The target is a bacterial integron gene cassette protein.

Target sequence: MKSELVDCTPIQAVETLFSVINFFVTGTVVQHATVRDKLRTGGWFAFWRKDPNSGSAVPIVGFAVGMVSAERFLKYMRFANEKAARLGSRPGDISSWQSRDVSDRDRMNHKTGGAIRCGDGLIFSFSGFSEHEDEAICLFIAQWYDFIDMGALNSILAASNNKMFERYQRESMQSFFP

Starting minibinder sequence: MKVTIKIKDNEFFVKAEDDGYVAMIAKLEEPLTKEDEKLLAKDVVETLSPQLTDEQKKQILKDFGVEV

Predicted complex (target, then binder):
């Protein structure tokens, strides 16, 4: 399981990740998000991995999940890739929240949470919902596939004071185990 | 690295080859406008920047009508 994402091709990564992420997002995350904003119906997932030759994080695959308009898509893809790249450039960080900076007057230049460092040089990143929701999606998927231990997971939650992950865990149990 | 960007209707596919394989895939609710295609090309170049030469960046942007 874990080794399949460490060495996989992009197609294998899509085959492994898409259906679970899409199911979780459309079944659990959208239900919460659309109460606040009916236009939040999907997002962009990005998977980056440490390149063993250069040691730098590089993009491997990205894909849209849920329902994404063309107008919002470019923002989601841009933010998801920026979060992943920024986290990858900071080897001491475990999430993009740790380099968060939303002081810029232009919101398109904000540096937001929503990317996490998994084990074995993997980085998961999401954009489409709030920073806490984006981060919680990544944590849920990382935990589902056993790419993150509880110590690292708890450290990420504490760093951002993320309350959405616990909510998603409780409610996804109802969806996955009716 | 060889970068291919294909856009048809509401779908797009980005593939980058040679030193690795990268894929970016979407099916959207509606087609991209021509201006959106230019922004997509800029975002792809930025995302892949460490892996692209300056000449490759310029060619990708030029193919999408972005001034360089």
């Amino acid at each position: 399981m874990k080794s399949e994402l460490v060495d996989c091709t992009p197609i294998q990564a899509v085959e492994t990740l898409f259906s679970v992420i899409n199911f979780f997002v459309t079944g659990t995350v959208v239900q919460h998000a659309t109460v606040r904003d009916k236009l939040r119906t999907g997002g962009w997932f990005a998977f980056w991995r440490k390149d063993p030759n250069s040691g730098s994080a590089v993009p491997i695959v990205g894909f849209a999940v849920g329902m994404v308009s063309a107008e919002r898509f470019l923002k989601y893809m841009r933010f998801a890739n920026e979060k992943a790249a920024r986290l990858g450039s900071r080897p001491g960080d475990i999430s993009s929240w740790q380099s968060r900076d939303v002081s810029d007057r232009d919101r398109m230049n904000h540096k937001t949470g929503g990317a996490i460092r998994c084990g074995d040089g993997l980085i998961f990143s999401f954009s489409g919902f709030s920073e806490h929701e984006d981060e919680a999606i990544c944590l849920f998927i990382a935990q589902w596939y056993d790419f993150i231990d509880m110590g690292a997971l708890n450290s990420i939650l504490a760093a951002s004071n993320n309350k959405m992950f616990e909510r998603y865990q409780r409610e996804s149990m109802q969806s996955f185990f009716p | 690295m060889k970068v291919t960007i294909k856009i048809k209707d509401n779908e797009f596919f980005v593939k980058a080859e040679d030193d690795g394989y990268v894929a970016m895939i979407a099916k959207l609710e509606e087609p991209l406008t021509k201006e959106d295609e230019k922004l997509l090309a800029k975002d792809v170049v930025e995302t892949l920047s460490p892996q692209l030469t300056d000449e490759q960046k310029k060619q990708i942007l030029k193919d999408f009508g972005v001034e360089v």

All structures, and all gains, losses and ties described here, are computed estimates rather than measurements.

## Variant 1: A23G

The edit A23G is predicted to be neutral, and the starting design is kept. A23 lies in the binder's third strand, where its backbone forms hydrogen bonds with the backbone of target residues I60 and G62. Glycine preserves this pairing, and the neighbouring binder residue V22 gains a contact with the target's V14. Strand pairing needs no side-chain atoms, which may explain why the methyl group can be spared.

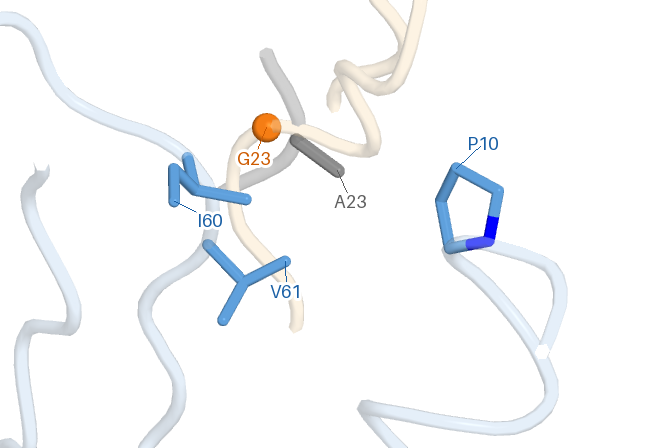
A23G near target residues P10, I60 and V61, with the old side chain in gray, the new one in orange and the target's residues in blue. Dashes in these pictures mark polar contacts in a single prediction; a bond that most other predictions lack is treated as absent in the text.

## Variant 2: T47E

Replacing the binder's T47 with glutamate is predicted to be deleterious, so T47 stays. From the first helix, threonine rests against the target's P59 and N81 and forms a hydrogen bond with N81. Glutamate finds no stable partner, and elsewhere the binder's E29 loses its hydrogen bond to the backbone of target S69. Threonine offers a methyl group and a hydroxyl close to the helix, a combination that probably suits this partly nonpolar site better than a long, charged side chain.

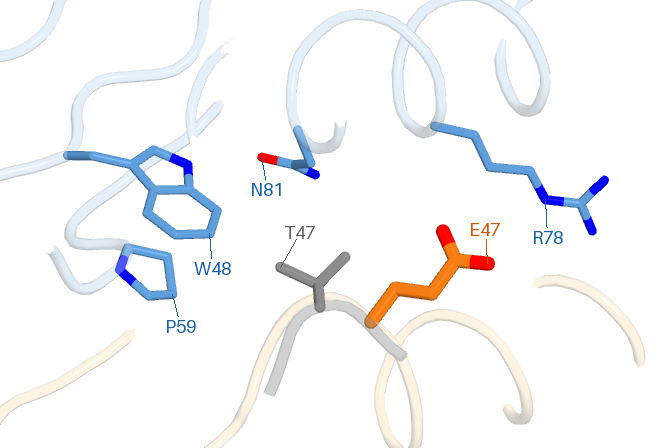
T47E with target residues W48, P59, R78 and N81.

## Variant 3: A26V

A26V is predicted to be strongly deleterious and is discarded. A26, in the binder's third strand, only grazes the target's W44, A64 and F73. With valine, the complex can no longer be modelled reliably, so the new contacts are unknown. One plausible reading is that a branched side chain crowds the space beside these aromatic rings and disturbs the adjoining strand pairing. Light contact need not mean that there is room to grow.

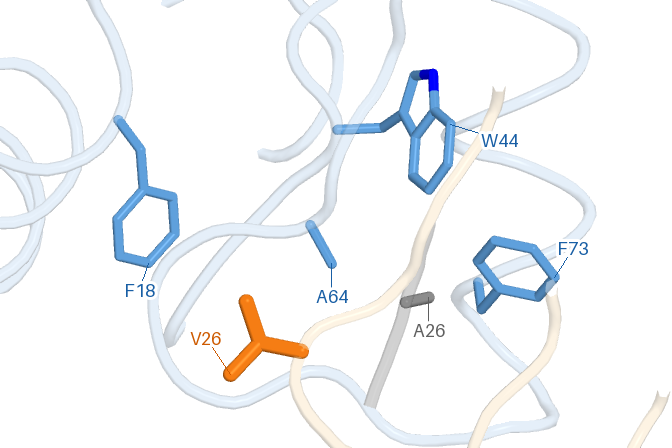
A26V, laid onto the earlier design's pose, with target residues F18, W44, A64 and F73.

## Variant 4: D36Q

For D36Q the predicted effect is beneficial, and this variant becomes the best design so far. Position 36 is in the binder's first helix, and both aspartate and glutamine lie against the target's L74. The contacts therefore do not explain the gain. Chemistry suggests a possibility: glutamine removes a negative charge beside a leucine and near the target's acidic E71, and it generally suits a helix better than aspartate does.

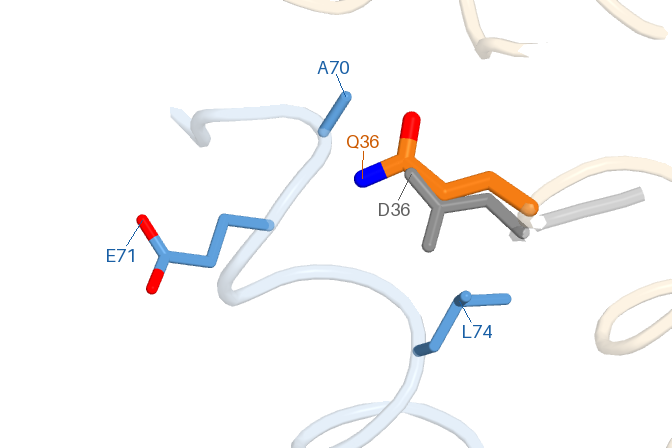
D36Q with target residues A70, E71 and L74.

## Variant 5: A23G

Made this time in the design carrying Q36, A23G is again predicted to be neutral, and alanine is retained. The binder's backbone stays hydrogen-bonded to target I60 and G62 with either residue. The agreement between the two backgrounds supports the idea that position 23 contributes mainly through its backbone.

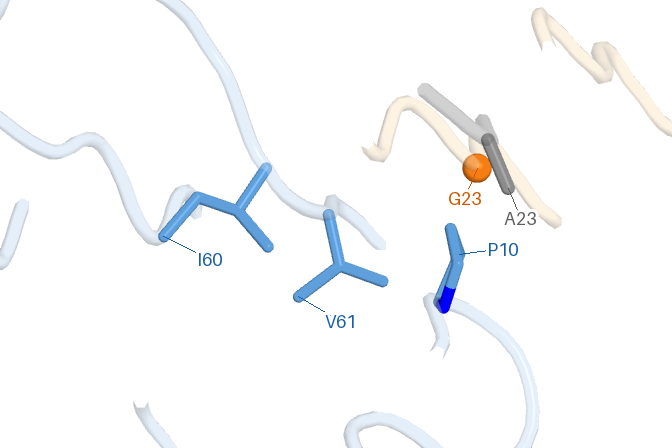
A23G with target residues P10, I60 and V61.

## Variant 6: L28Q and E30V

Together, L28Q and E30V are predicted to be strongly deleterious, and neither is kept. Both lie in the binder loop that follows the third strand. L28 nestles against the target's V68, A70 and F73, while E30 touches S69 and A70 and accepts a hydrogen bond from the A70 backbone. The variant has no dependable modelled arrangement on the target. Glutamine would bring a polar amide into a hydrophobic patch, and valine's side chain cannot form a hydrogen bond. Either change could be responsible, and this variant does not separate them.

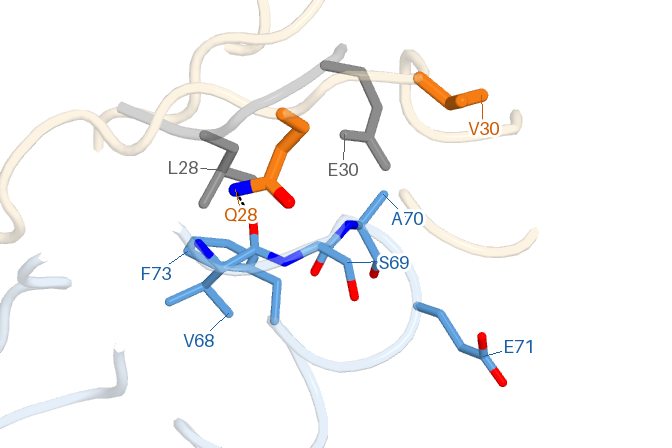
L28Q and E30V with target residues V68, S69, A70, E71 and F73.

## Variant 7: L32W

The edit L32W is predicted to be deleterious, so leucine remains. In the same binder loop, tryptophan meets the same target residues as leucine, A70 and F73. The differences appear elsewhere: the binder's F12 gains target M77, but its T47 and Q51 lose target W48 and V58, respectively. The bulky ring may shift the binder enough to loosen the far end of its helix.

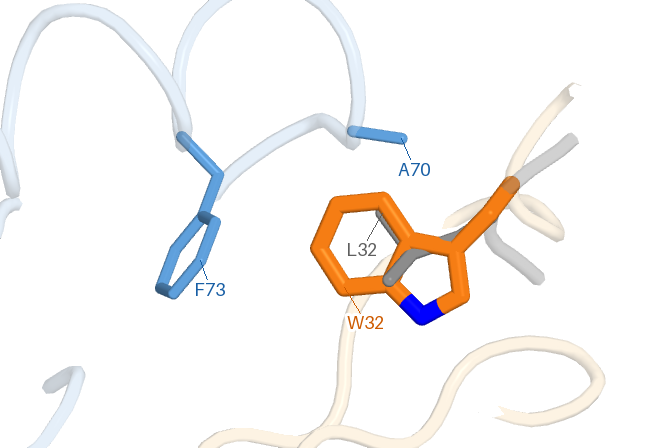
L32W with target residues A70 and F73.

## Variant 8: Q36Y

Tyrosine in place of the binder's Q36 is predicted to be deleterious, and glutamine is kept. Q36 contacts the target's L74, whereas Y36 also reaches A70 and E71. A wider footprint is thus no guarantee of a better design, and the contacts alone do not account for the decline. Taken with the aspartate result, it suggests that this site prefers a flexible, uncharged side chain to either a short acid or a rigid ring.

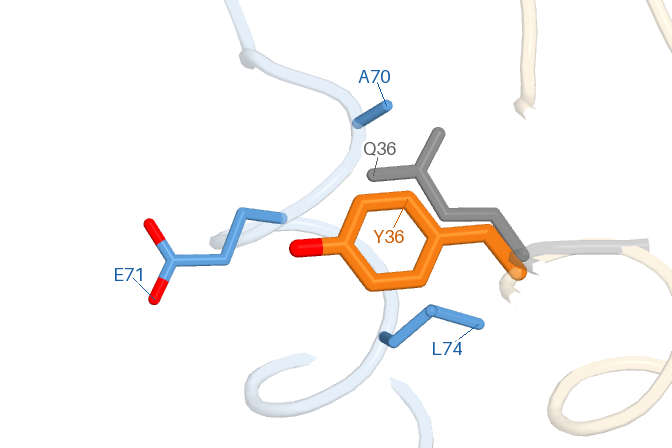
Q36Y with target residues A70, E71 and L74.

## Variant 9: I25E and L32N

The combination of I25E and L32N is predicted to be strongly deleterious and is set aside. I25, in the binder's third strand, pairs through its backbone with target G62 and A64 and also contacts target V14. The binder's L32 lies against target A70 and F73. No reliable complex emerges for the variant. Both edits put polar groups where hydrophobic side chains met nonpolar surface, and burying such groups without partners is costly. That is a likely cause, although the share of each edit is unknown.

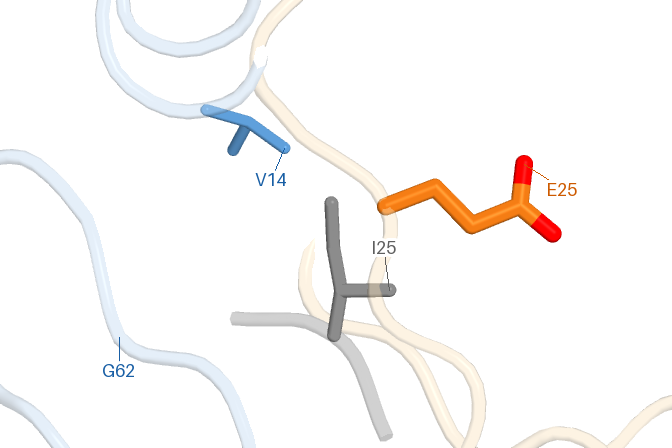
I25E, laid onto the earlier design's pose, with target residues V14 and G62.

## Variant 10: D19F

D19F has a deleterious predicted effect and is not carried forward. D19 sits in the binder loop before the third strand and makes no lasting contact with the target. Phenylalanine reaches the target's V58 and P59, while binder Y21 gains target P59 and binder V22 gains target P10 and I11. However, binder A23 loses its backbone hydrogen bond with target I60, and binder T47 and Q51 lose target W48 and V58. The new hydrophobic contacts appear to come at the expense of strand pairing and the seating of the helix.

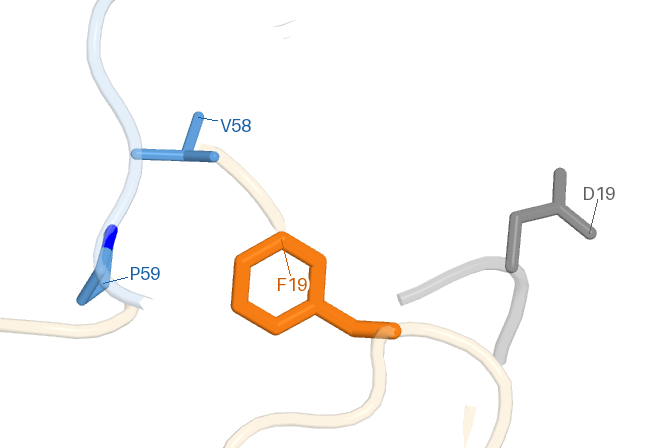
D19F with target residues V58 and P59, the old binder laid onto the new pose.

## Variant 11: E30K

On its own, E30K is predicted to be strongly deleterious, so the glutamate stays. E30 in the binder loop contacts target S69 and A70, and its side chain accepts a hydrogen bond from the A70 backbone. With lysine, the binder's placement becomes too uncertain to describe. Lysine reverses the charge and cannot accept that bond, so the loop may lose an anchor. Valine cannot accept it either, which fits variant 6 without showing that E30V caused that result.

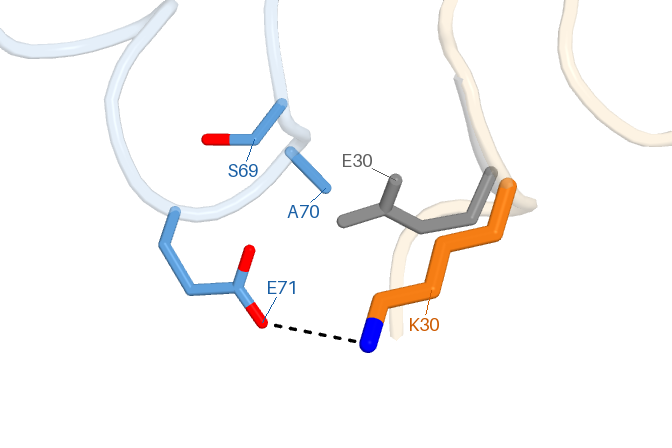
E30K with target residues S69, A70 and E71.

## Variant 12: Y21G

The edit Y21G is predicted to be beneficial, making this variant the best design so far, with both G21 and Q36. Y21, in the binder loop leading into the third strand, only brushes the target's P10 and I60. Glycine is similarly marginal, lightly touching target P10, P59 and I60, so the contacts offer little explanation. Glycine can adopt backbone angles that are difficult for other residues, and it may ease the turn into the strand while removing a ring that contributed little.

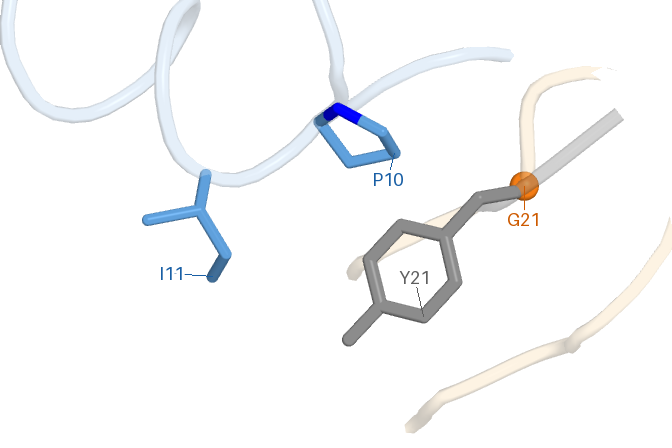
Y21G with target residues P10 and I11.

## Variant 13: L48V

Shortening the binder's L48 to valine is predicted to be deleterious, and leucine is retained. From the first helix, L48 makes only slight contact with target P59, and valine makes no consistent contact. Binder L40 gains target L74, and binder D43 forms a salt bridge with target R78. Meanwhile, binder V22, Q36 and T47 lose target I60, L74 and W48, respectively. These scattered changes suggest that leucine helps position the helix, a job for which the shorter, less helix-friendly valine may be poorly suited.

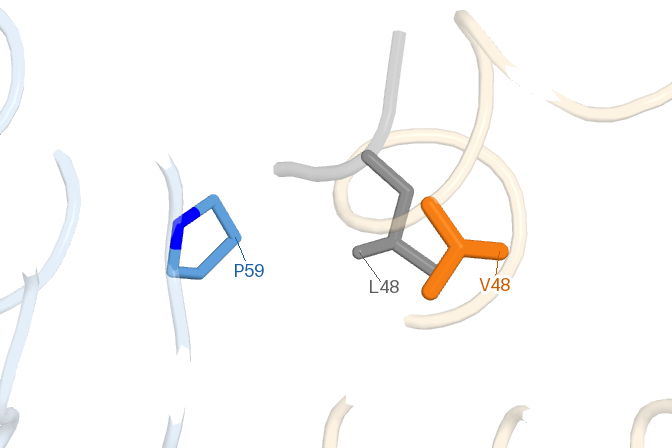
L48V with target residue P59.

## Variant 14: E30D

For E30D the prediction is neutral, and the best design so far keeps E30. Aspartate in this binder loop no longer lies against target A70, but it preserves the contact with S69 and the hydrogen bond to the A70 backbone. Elsewhere, binder F12 and A23 gain target M77 and P10, while binder V22 loses target I60. Set beside the lysine result, this suggests that the carboxylate matters more than the length of the side chain carrying it.

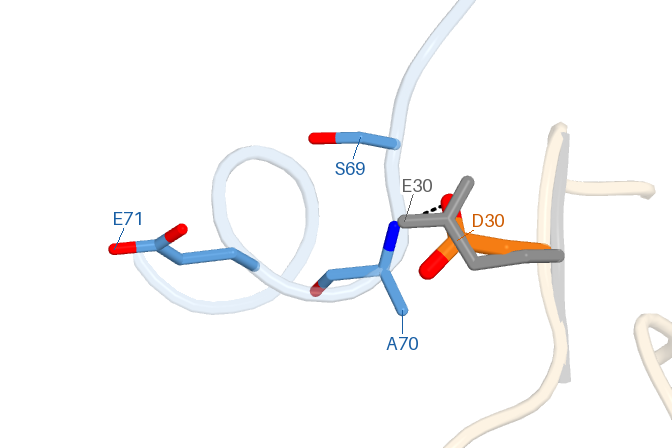
E30D with target residues S69, A70 and E71.

## Variant 15: D43L and P50K

The pair D43L and P50K is predicted to be beneficial, and both edits join the best design so far. Both are in the binder's first helix. D43 was only in glancing contact with target L74, M77 and R78, whereas leucine settles against M77 and R78. P50 had no persistent target contact, whereas lysine reaches target S56. Binder F13, A23 and M24 also gain target I11, P10 and M77, respectively, although binder T47 no longer rests against target W48 and N81.

Leucine plausibly suits methionine and the nonpolar stem of arginine, and replacing proline restores a backbone NH that may steady the helix. Neither edit is tested alone, so the gain belongs to the pair.

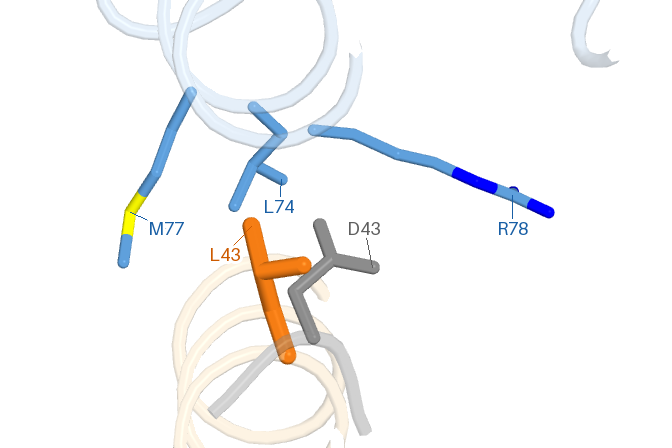
D43L with target residues L74, M77 and R78.

## Variant 16: F12M and E29K

F12M combined with E29K is predicted to be neutral, so neither is adopted. In the binder's second strand, methionine keeps phenylalanine's contacts with target W44 and F73. In the binder loop, lysine keeps glutamate's contacts with target M67, V68 and S69 and its backbone pairing with V68, but loses the hydrogen bond to the S69 backbone. Binder A26 now lies against target F73. Charge reversal seems better tolerated at position 29 than at 30, perhaps because its backbone does much of the work, although the two edits could offset each other.

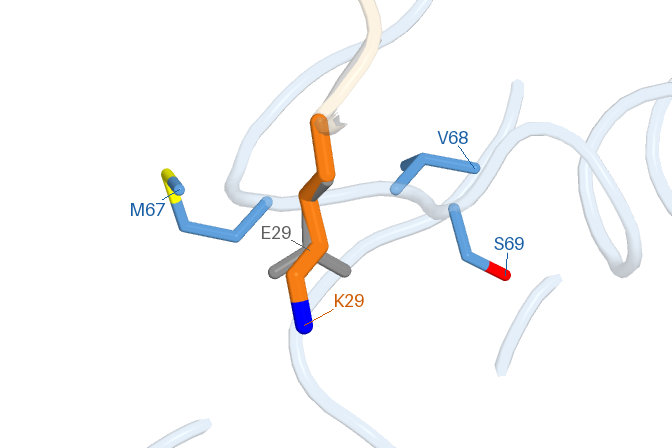
E29K with target residues M67, V68 and S69.

## The resulting design

The best design overall is variant 15, which carries Y21G, D36Q, D43L and P50K. It is predicted to be far better than the starting design, and its interface is modelled with confidence.

Final sequence: MKVTIKIKDNEFFVKAEDDGGVAMIAKLEEPLTKEQEKLLAKLVVETLSKQLTDEQKKQILKDFGVEV

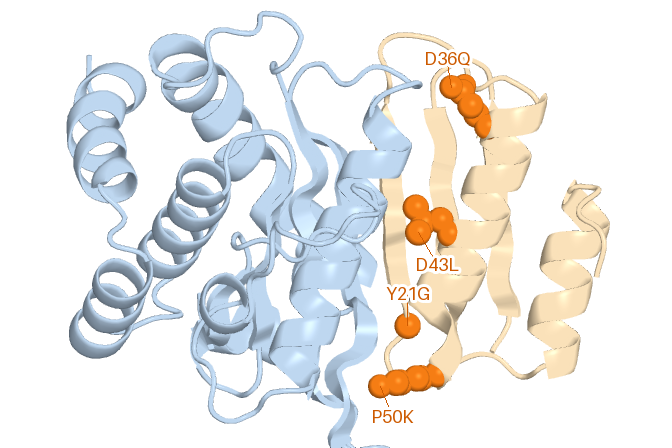
The whole final complex, with the target in pale blue, the binder in pale orange and the side chains that differ from the start as orange spheres.

## What this target wants from a binder

The predictions favor a binder strand that pairs, through positions 23 and 25, with the backbone of target I60, G62 and A64. Alanine or glycine serves at binder position 23, alanine is preferred to valine at 26, and glycine is preferred to tyrosine at 21. Hydrophobic binder side chains surround this pairing: V22 on target P59 and I60, I25 on V14, and F12 and M24 on W44.

In the following binder loop, the predictions favor keeping leucines at 28 and 32, beside target A70 and F73. Position 29 supplies backbone pairing with target V68, and position 30 calls for glutamate or aspartate to accept a hydrogen bond from the target's A70 backbone.

Along the binder helix, the favored design places Q36 and leucines 39, 40 and 43 against the target face formed by F73, L74, M77 and R78. It keeps T47 for its hydrogen bond with target N81, retains L48, and has K50, which arrived together with L43.

The predictions argue against large aromatic side chains at binder positions 19, 32 and 36, lysine at 30, glutamate at 47 and valine at 48. On the evidence of paired edits only, they also discourage polar replacements at 25, 28 and 32. Throughout, they favor preserving the strand pairing and the loop's anchor over simply adding contacts.